# Shaping a nanobody against a cysteine methyltransferase

The target is a cysteine methyltransferase, or possibly one domain of it, from an Armatimonadota bacterium. Its site consists of an arginine-rich helix and the flanking loops.

Target sequence: MNLRDHAFDLVRQIPKGKVTSYGDIADALPGRIPARTVGQWMASCPEGVPWWRVVGRDGGLPIARRGPGLAEEQRRRLARERVHWTEDDRVDMARCRWLPP

Starting nanobody: EVQLVESGGGLVQAGGSLRLSCAASGFIFSKYLTYWYRQAPGKEREWVAAIYRNGGTNYADSVKGRFTISRDNSKNTVYLQMNSLKPEDTAVYYCNVLDLNSRTGMKEYWGQGTQVTVSS

Modelled complex:
């Protein structure tokens, strides 16, 4: 099984209403995988992978750099899942962060 | 109950300008994220611009430098100033509000849209 498929399996485990950082996914994989590589995989992931549950370590939405409107779609999906937000419109990582096993 | 009403659409020649307005009742814009979306015939609805709670803005690449989103809190109104209009900007434009911290779940509100037609 390749590291990319392993990353998708970890992302599928993130519960509704919770989020995981790109770095947390990278740290849970074998080897030294950069967080930016996980970001590339999320941008092109298969159907059924809840890519919107993966966020920056500070609760930001770096997917904005990969295409127009992607951060806005991510925000919408996370709001539907009742994720908590800071006053700076970041995900409240203290309340919502989930670490892969 | 939240209602959003867009206005200011119309027919304009290429190179012209329009200002769209979105008036809200039932909430205060400064507490929510507000967006403009547009949908051309036969195409999917696409994001155009955002204004965040802190006043920060962001734009789709296709409109950056030509369109400006703004908020007038005294009138509880959000605007989209559209300059240097192109035929490709022809679409129905929608105001959209996202309530990130709704206690009863996510609240997403859409206006009925206003038509913008840019002739060559």
């Amino acid at each position: 099984m390749n590291l990319r498929d392993h990353a998708f399996d970890l992302v599928r485990q993130i519960p509704k209403g919770k989020v995981t950082s790109y770095g947390d996914i990278a740290d849970a994989l074998p080897g030294r995988i950069p967080a930016r590589t996980v970001g590339q995989w999320m941008a092109s992931c298969p159907e059924g992978v809840p890519w919107w549950r993966v966020v920056g370590r500070d609760g930001g939405l770096p997917i904005a750099r990969r295409g127009p409107g992607l951060a806005e779609e991510q925000r919408r999906r996370l709001a539907r899942e009742r994720v908590h937000w800071t006053e700076d419109d970041r995900v409240d990582m203290a309340r919502c962060r989930w670490l892969p096993p | 109950e939240v209602q959003l009403v867009e206005s200011g659409g119309g027919l304009v020649q290429a190179g012209g300008s329009l200002r769209l307005s979105c008036a809200a009742s039932g909430f205060i814009f400064s507490k929510y994220l507000t967006y403009w979306y547009r949908q051309a015939p036969g195409k999917e609805r696409e994001w155009v611009a955002a204004i965040y709670r802190n006043g920060g803005t962001n734009y789709a690449d296709s409109v950056k430098g030509r369109f400006t989103i703004s908020r007038d809190n005294s009138k509880n109104t959000v605007y989209l100033q559209m300059n240097s209009l192109k035929p490709e900007d022809t679409a129905v434009y929608y105001c959209n509000v996202l309530d990130l911290n709704s206690r009863t779940g996510m609240k997403e509100y859409w206006g009925q849209g206003t038509q913008v037609t840019v002739s060559s």

All structures and outcomes here are computed predictions, untested by experiment. Numbering is sequential along each chain, not by an antibody scheme. Each round edits the best binder so far, the parent, which stays unchanged unless a variant improves on it.

## The helix face and its rim

Problem 1. Does valine in place of Leu33 make the association less stable?

Solution. Yes, it is predicted to be less stable. Leu33, in CDR1, rests against target Arg75, and the variant has no reliable pose. Valine's shorter reach may matter in this parent.

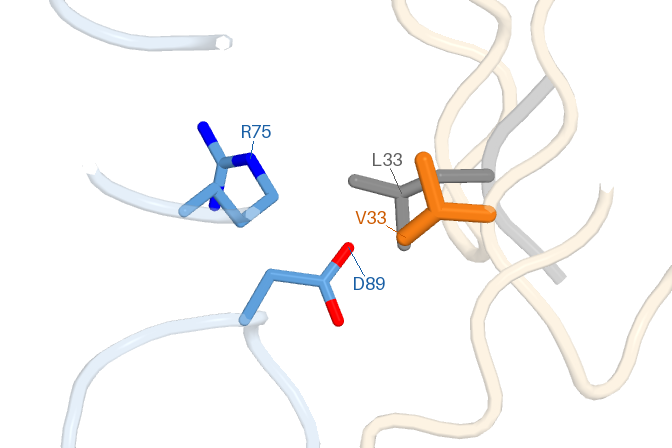
Valine in place of Leu33 near target Arg75 and Asp89, with the old side chain gray, the new orange and target residues blue. Only one of the repeated predictions is pictured each time, with dashes for its possible hydrogen bonds; the description keeps to bonds found in a majority of the models.

Problem 2. Is binding worse with glutamate in place of Leu33, valine in place of Tyr35 and lysine in place of Glu108?

Solution. Yes, predicted binding is far worse, with no dependable pose. The parent's Tyr35 hydrogen-bonds to target Glu72, and its Glu108 forms salt bridges with target Arg76 and Arg80. Valine cannot make that bond and lysine could repel the arginines, but neither effect is separated from losing Leu33.

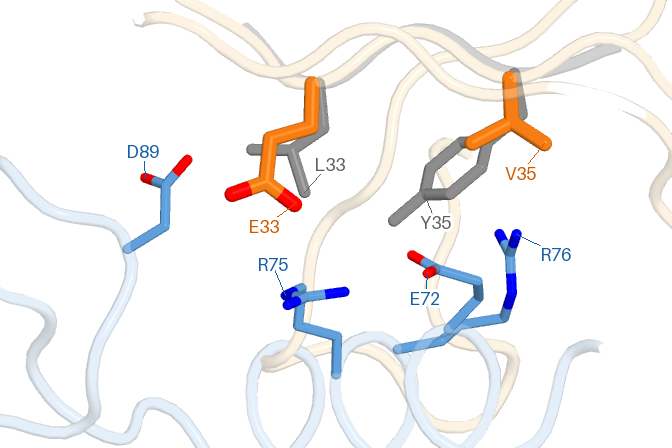
Valine in place of Tyr35 and glutamate in place of Leu33, overlaid on the parent's pose near target Glu72 and Arg75.

Problem 3. Do serine in place of Asn54 and proline in place of Asn58 weaken or strengthen binding?

Solution. They weaken modelled binding. In CDR2, Asn54 has no lasting partner and Asn58 only grazes target Glu72. Such sparse contacts do not explain the loss, and the new pose is uncertain.

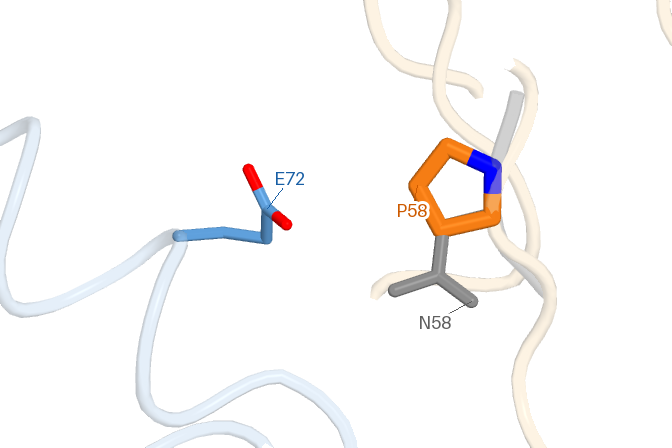
Proline in place of Asn58, overlaid on the parent's pose near target Glu72.

Problem 4. How would binding shift with tryptophan in place of Tyr35 and phenylalanine in place of Leu100?

Solution. It is expected to weaken greatly. Tyr35 bonds to target Glu72, while Leu100, in CDR3, nestles against target Arg75 and Trp85. Bulkier rings may fit poorly, though no trustworthy pose confirms this.

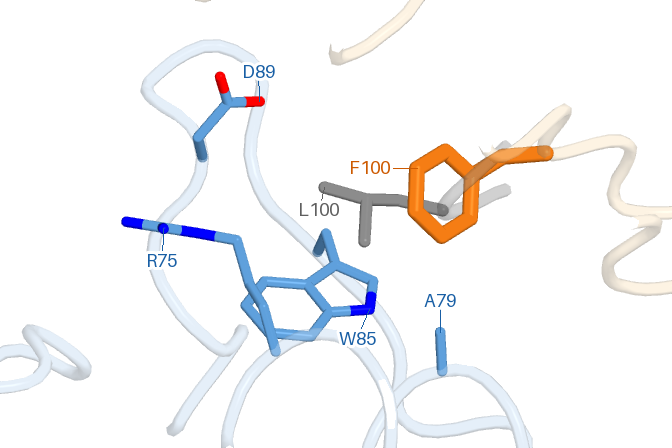
Phenylalanine in place of Leu100, overlaid on the parent's pose near target Arg75 and Trp85.

Problem 5. If we put aspartate in place of Asn96 and arginine in place of Gly105, do we lose affinity?

Solution. Yes, computed affinity falls, and the pose is unresolved. Asn96 hydrogen-bonds to target Arg76, and Gly105 skims target Arg82. Aspartate may be costly to bury even beside a positive charge, and the added arginine could repel Arg82.

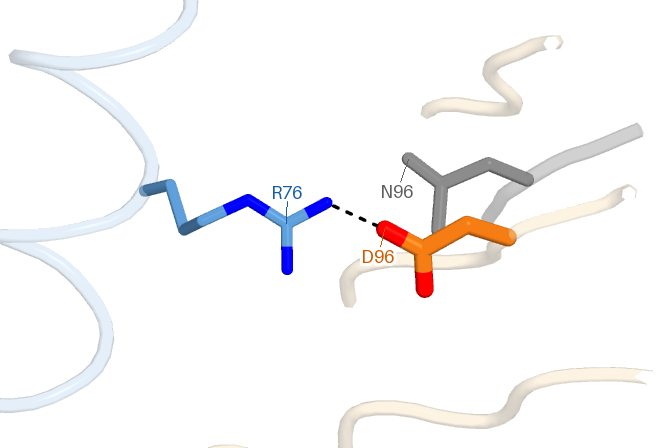
Aspartate in place of Asn96, near target Arg76.

Problem 6. Do serine in place of Leu33, glutamate in place of Arg103 and leucine in place of Glu108 destabilize the association?

Solution. Yes, predicted stability drops sharply, leaving no clear pose. Arg103 only brushes target Arg82, but Leu33 covers target Arg75 and Glu108 pairs with target Arg76 and Arg80. Uncharged leucine cannot keep those salt bridges, which plausibly contributes.

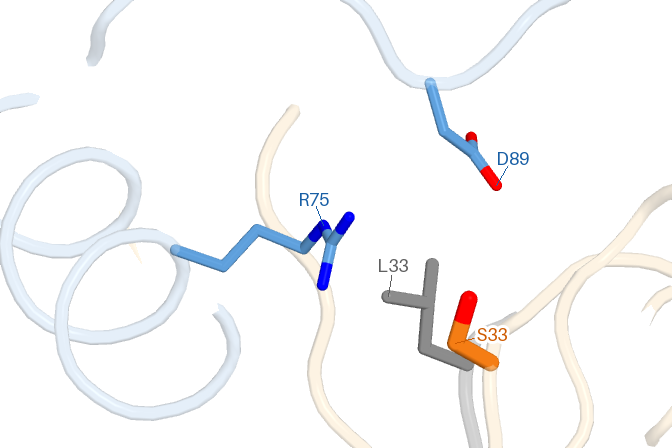
Serine in place of Leu33, overlaid on the parent's pose near target Arg75 and Asp89.

Problem 7. With only proline in place of Asn58, does the variant bind worse than the parent?

Solution. Yes, it is predicted to be worse. Asparagine's light touch on target Glu72 gives way to proline lying against target Pro68, and the binder docks differently. A new nonpolar contact need not improve the whole interface.

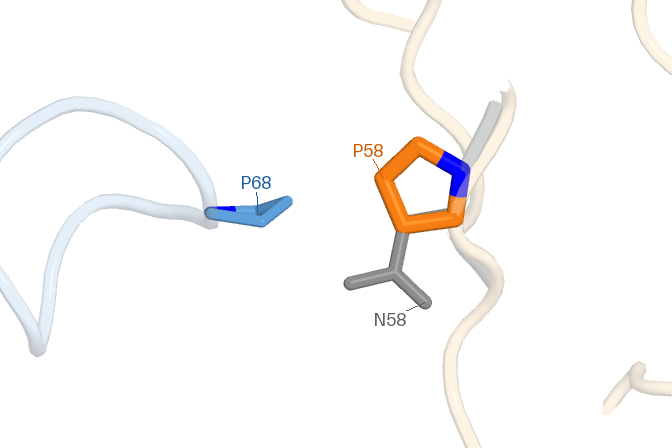
Proline in place of Asn58 near target Pro68, with the parent overlaid on the new pose.

Problem 8. Do glutamine in place of Leu98 and isoleucine in place of Met106 weaken or strengthen binding?

Solution. They greatly weaken computed binding, and no firm pose emerges. Leu98 lies against target Arg75 and Arg76, and Met106 against target Ala79 and Arg80. Arginine's hydrocarbon stem offers nonpolar surface that glutamine may suit less well, although isoleucine's branching could also matter.

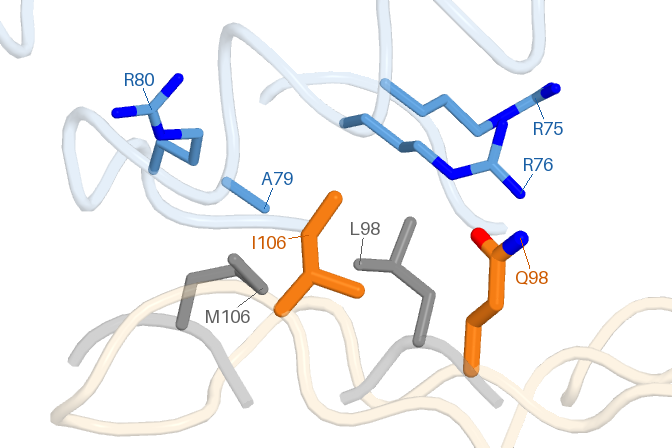
Glutamine in place of Leu98 and isoleucine in place of Met106, near target Arg75, Arg76, Ala79 and Arg80.

## Between the helix and the acidic loop

Problem 9. How would binding shift with phenylalanine in place of both Arg53 and Met106?

Solution. It is predicted to weaken severely, with docking uncertain. Arg53, in CDR2, forms a salt bridge with target Asp89 and hydrogen-bonds to the backbone of target Thr86. Phenylalanine can do neither, and the ring replacing Met106 might also crowd the helix.

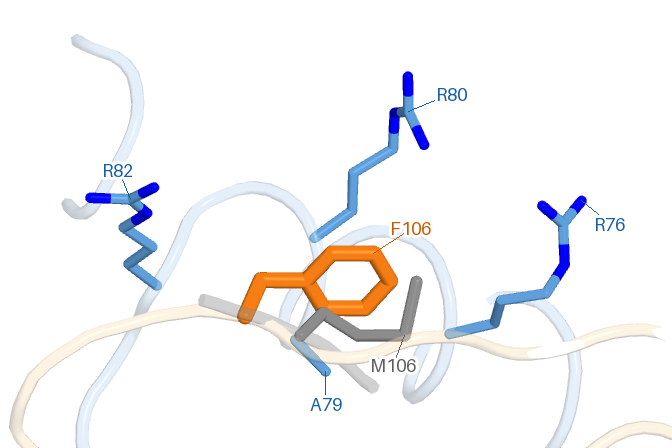
Phenylalanine in place of Met106, near target Ala79 and Arg80.

Problem 10. Do we lose affinity with arginine in place of Leu33, lysine in place of Ala50 and valine in place of Met106?

Solution. Yes, modelled affinity falls steeply, without a settled pose. Leu33 and Met106 lean on the target helix, while Ala50 just reaches its Glu72. Long, positive side chains may be hard to accommodate near target Arg75, and valine's share is unknown.

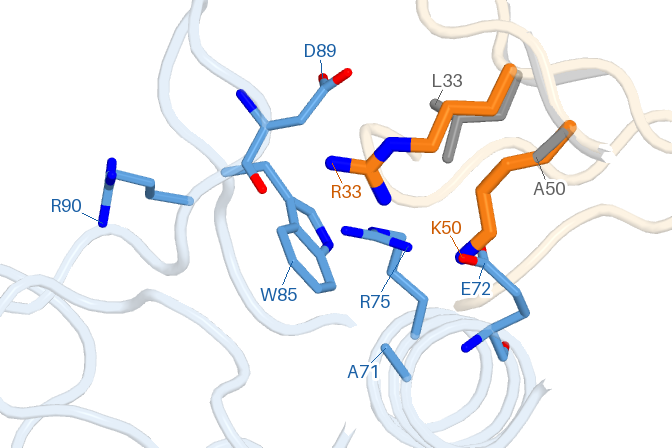
Arginine in place of Leu33 and lysine in place of Ala50, overlaid on the parent's pose near target Glu72 and Arg75.

Problem 11. Do valine in place of Leu33, serine in place of Asn54 and proline in place of Met106 destabilize the association?

Solution. No, it is predicted to become far more stable. Val33 grazes target Arg75 and Asp89, Ser54 brushes that aspartate, and Pro106 gives up methionine's helix contacts. Elsewhere, binder Tyr52 gains packing against target Arg75, and binder Arg53 against target Asp89.

The edits may let these neighbours settle closer. Valine fares poorly alone in round 1, so context seems important, and no single edit can take the credit. All three carry forward.

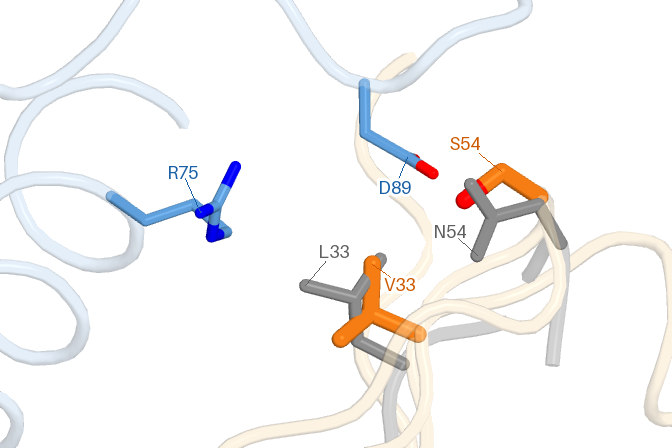
Valine in place of Leu33 and serine in place of Asn54, near target Arg75 and Asp89.

Problem 12. Is binding worse with lysine in place of Arg53 and isoleucine in place of Leu98?

Solution. Yes, computed binding is far worse, and the pose is doubtful. Arg53 grips target Thr86 and Asp89, while Leu98 now meets target Arg76 and Ala79. Charge and hydrophobicity are preserved, which suggests that arginine's forked tip, leucine's shape or both matter.

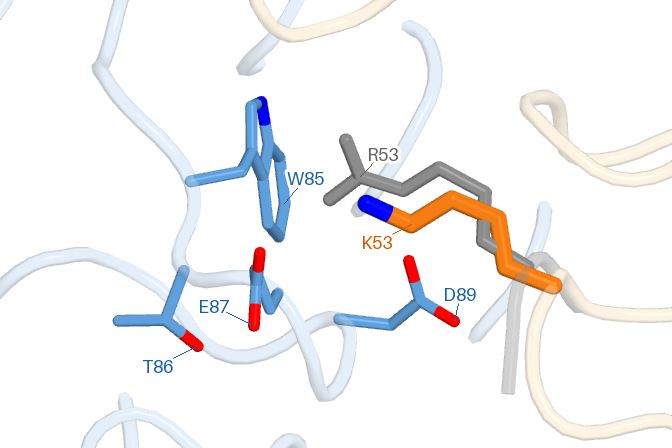
Lysine in place of Arg53, near target Thr86 and Asp89.

Problem 13. Do lysine in place of Ser54 and valine in place of Asn101 weaken or strengthen binding?

Solution. They weaken predicted binding greatly, leaving no credible pose. Asn101 lies against target Trp85 and hydrogen-bonds to its backbone, a bond valine's side chain cannot make. Ser54 sits at the edge of target Asp89, where lysine may be too long despite its complementary charge.

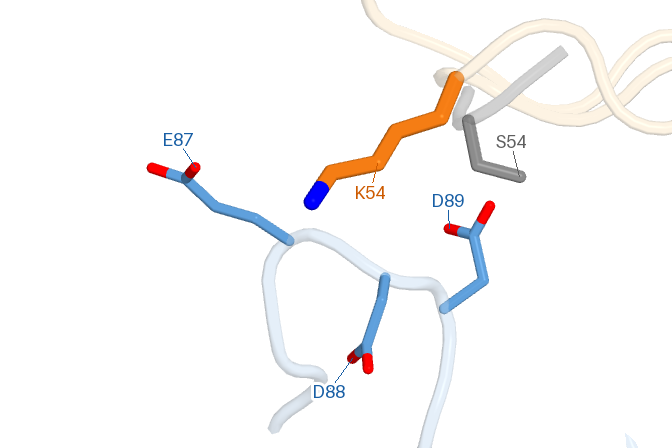
Lysine in place of Ser54, near target Glu87, Asp88 and Asp89.

Problem 14. How would binding shift with isoleucine in place of Arg53 and tyrosine in place of Thr104?

Solution. It is expected to weaken sharply. Ile53 keeps a backbone hydrogen bond to target Asp89 but loses the salt bridge, the packing and the bond to target Thr86. Tyr104 merely skims target Arg82, which the backbone of Thr104 bonds to in the parent. Either set of losses could contribute.

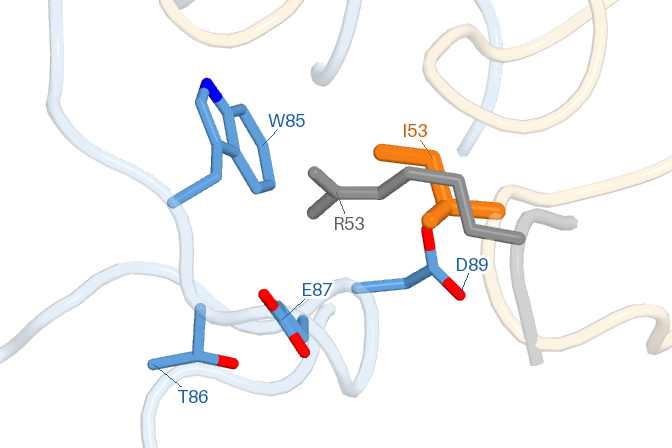
Isoleucine in place of Arg53, near target Thr86 and Asp89.

## Around the ends of the helix

Problem 15. If we put glycine in place of Ser102, do we lose affinity?

Solution. No, predicted affinity rises. Ser102 has no persistent contact, whereas Gly102 hydrogen-bonds through its backbone to target Arg82, as binder Gly105 now does too. Glycine's flexibility probably lets CDR3 turn its backbone toward the target. This edit joins the parent.

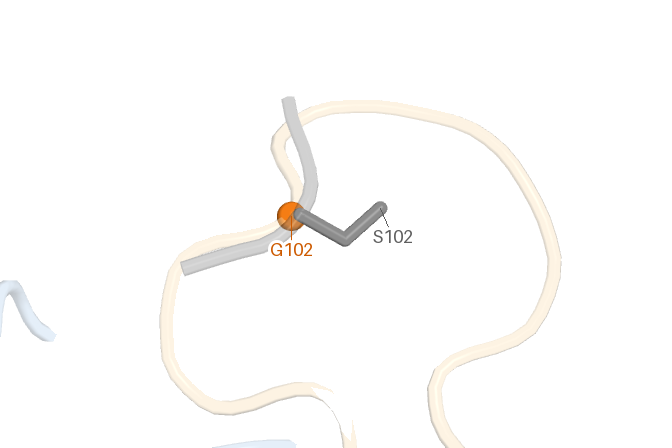
Glycine in place of Ser102, with no target residue near enough to draw.

Problem 16. Do serine in place of Val33, histidine in place of Arg103 and aspartate in place of Glu108 destabilize the association?

Solution. Yes, it is modelled as far less stable, with no convincing pose. Val33 hardly meets target Arg75, but Arg103 now hydrogen-bonds to target Arg82 and Val83 and rests against target His84. Histidine may fall short of these partners, as aspartate may of target Arg76 and Arg80.

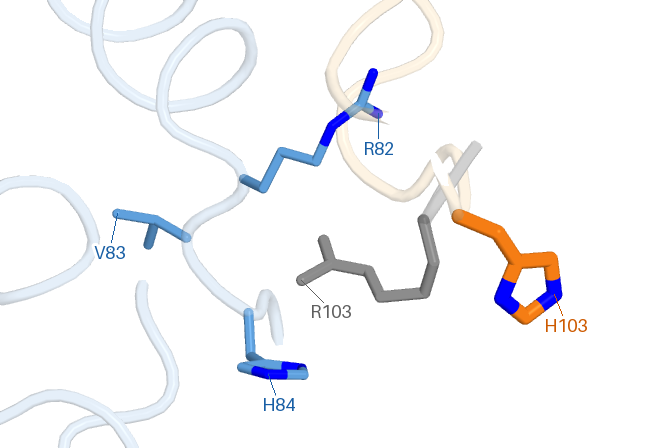
Histidine in place of Arg103, overlaid on the parent's pose near target Arg82, Val83 and His84.

Problem 17. Is binding worse with phenylalanine in place of Tyr35, serine in place of Tyr52 and glutamate in place of Thr104?

Solution. Yes, predicted binding is much worse, and placement is uncertain. Both tyrosines hydrogen-bond to target Glu72, Tyr52 also covers target Arg75, and Thr104 only grazes target Arg82. Phenylalanine lacks the hydroxyl and serine the reach, so leaving Glu72 unpartnered is one plausible cause.

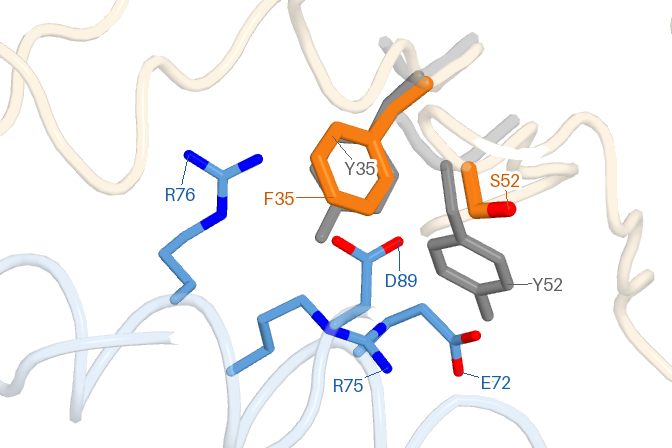
Phenylalanine in place of Tyr35 and serine in place of Tyr52, near target Glu72 and Arg75.

Problem 18. Do isoleucine in place of Phe29 and proline in place of Asn58 weaken or strengthen binding?

Solution. They strengthen computed binding, and both are kept. Position 29, in CDR1, has no regular contact before or after. Position 58 stays faintly in touch with target Glu72 but no longer with target Pro68.

Elsewhere, binder Tyr52 gains a hydrogen bond to target Arg75, and binder Leu100 a backbone bond to target Trp85, while binder Arg103 leaves target His84. The benefit looks indirect. Given round 7, proline's effect may depend on Ile29 or on the edits carried forward.

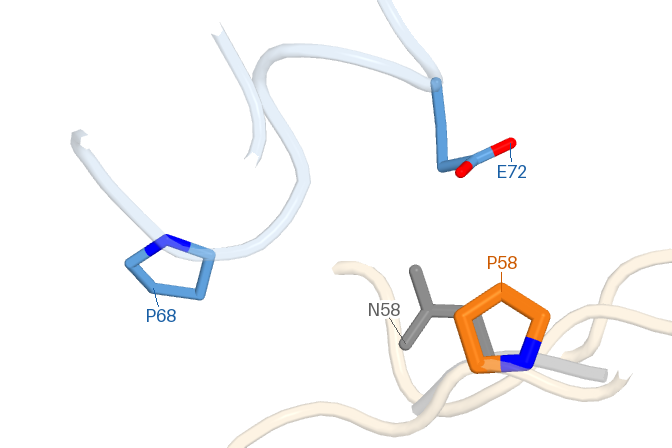
Proline in place of Asn58, near target Pro68 and Glu72.

## The whole interface

The best design comes from round 18. It carries Ile29, Val33, Ser54, Pro58, Gly102 and Pro106, has a confidently modelled interface, and is predicted to bind far better than the start.

Its sequence: EVQLVESGGGLVQAGGSLRLSCAASGFIISKYVTYWYRQAPGKEREWVAAIYRSGGTPYADSVKGRFTISRDNSKNTVYLQMNSLKPEDTAVYYCNVLDLNGRTGPKEYWGQGTQVTVSS

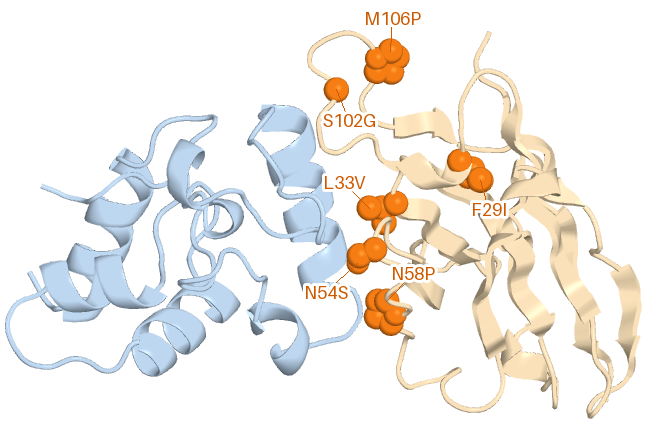
The whole complex, with the target pale blue, the binder pale orange and side chains that differ from the start as orange spheres.

Along the helix, the predictions favor tyrosines at binder positions 35 and 52 for target Glu72, and glutamate at 108 for target Arg76 and Arg80. Binder Tyr37 and Asn96 add hydrogen bonds to Arg76, while binder Trp47, Leu98 and Leu100 supply nonpolar packing.

Along the following loop, they favor binder Arg53 and a small polar Ser54 at target Asp89, binder Asn101 at target Trp85, and a flexible Gly102, Arg103 and Gly105 in CDR3 around target Arg82.

Since most edits come in groups, these preferences are inferences, and binder positions 33, 58 and 106 are best judged in combination. The predictions favor avoiding added positive charge or bulky rings against the helix, the removal of hydrogen-bonding groups, and even conservative swaps among the main contacts.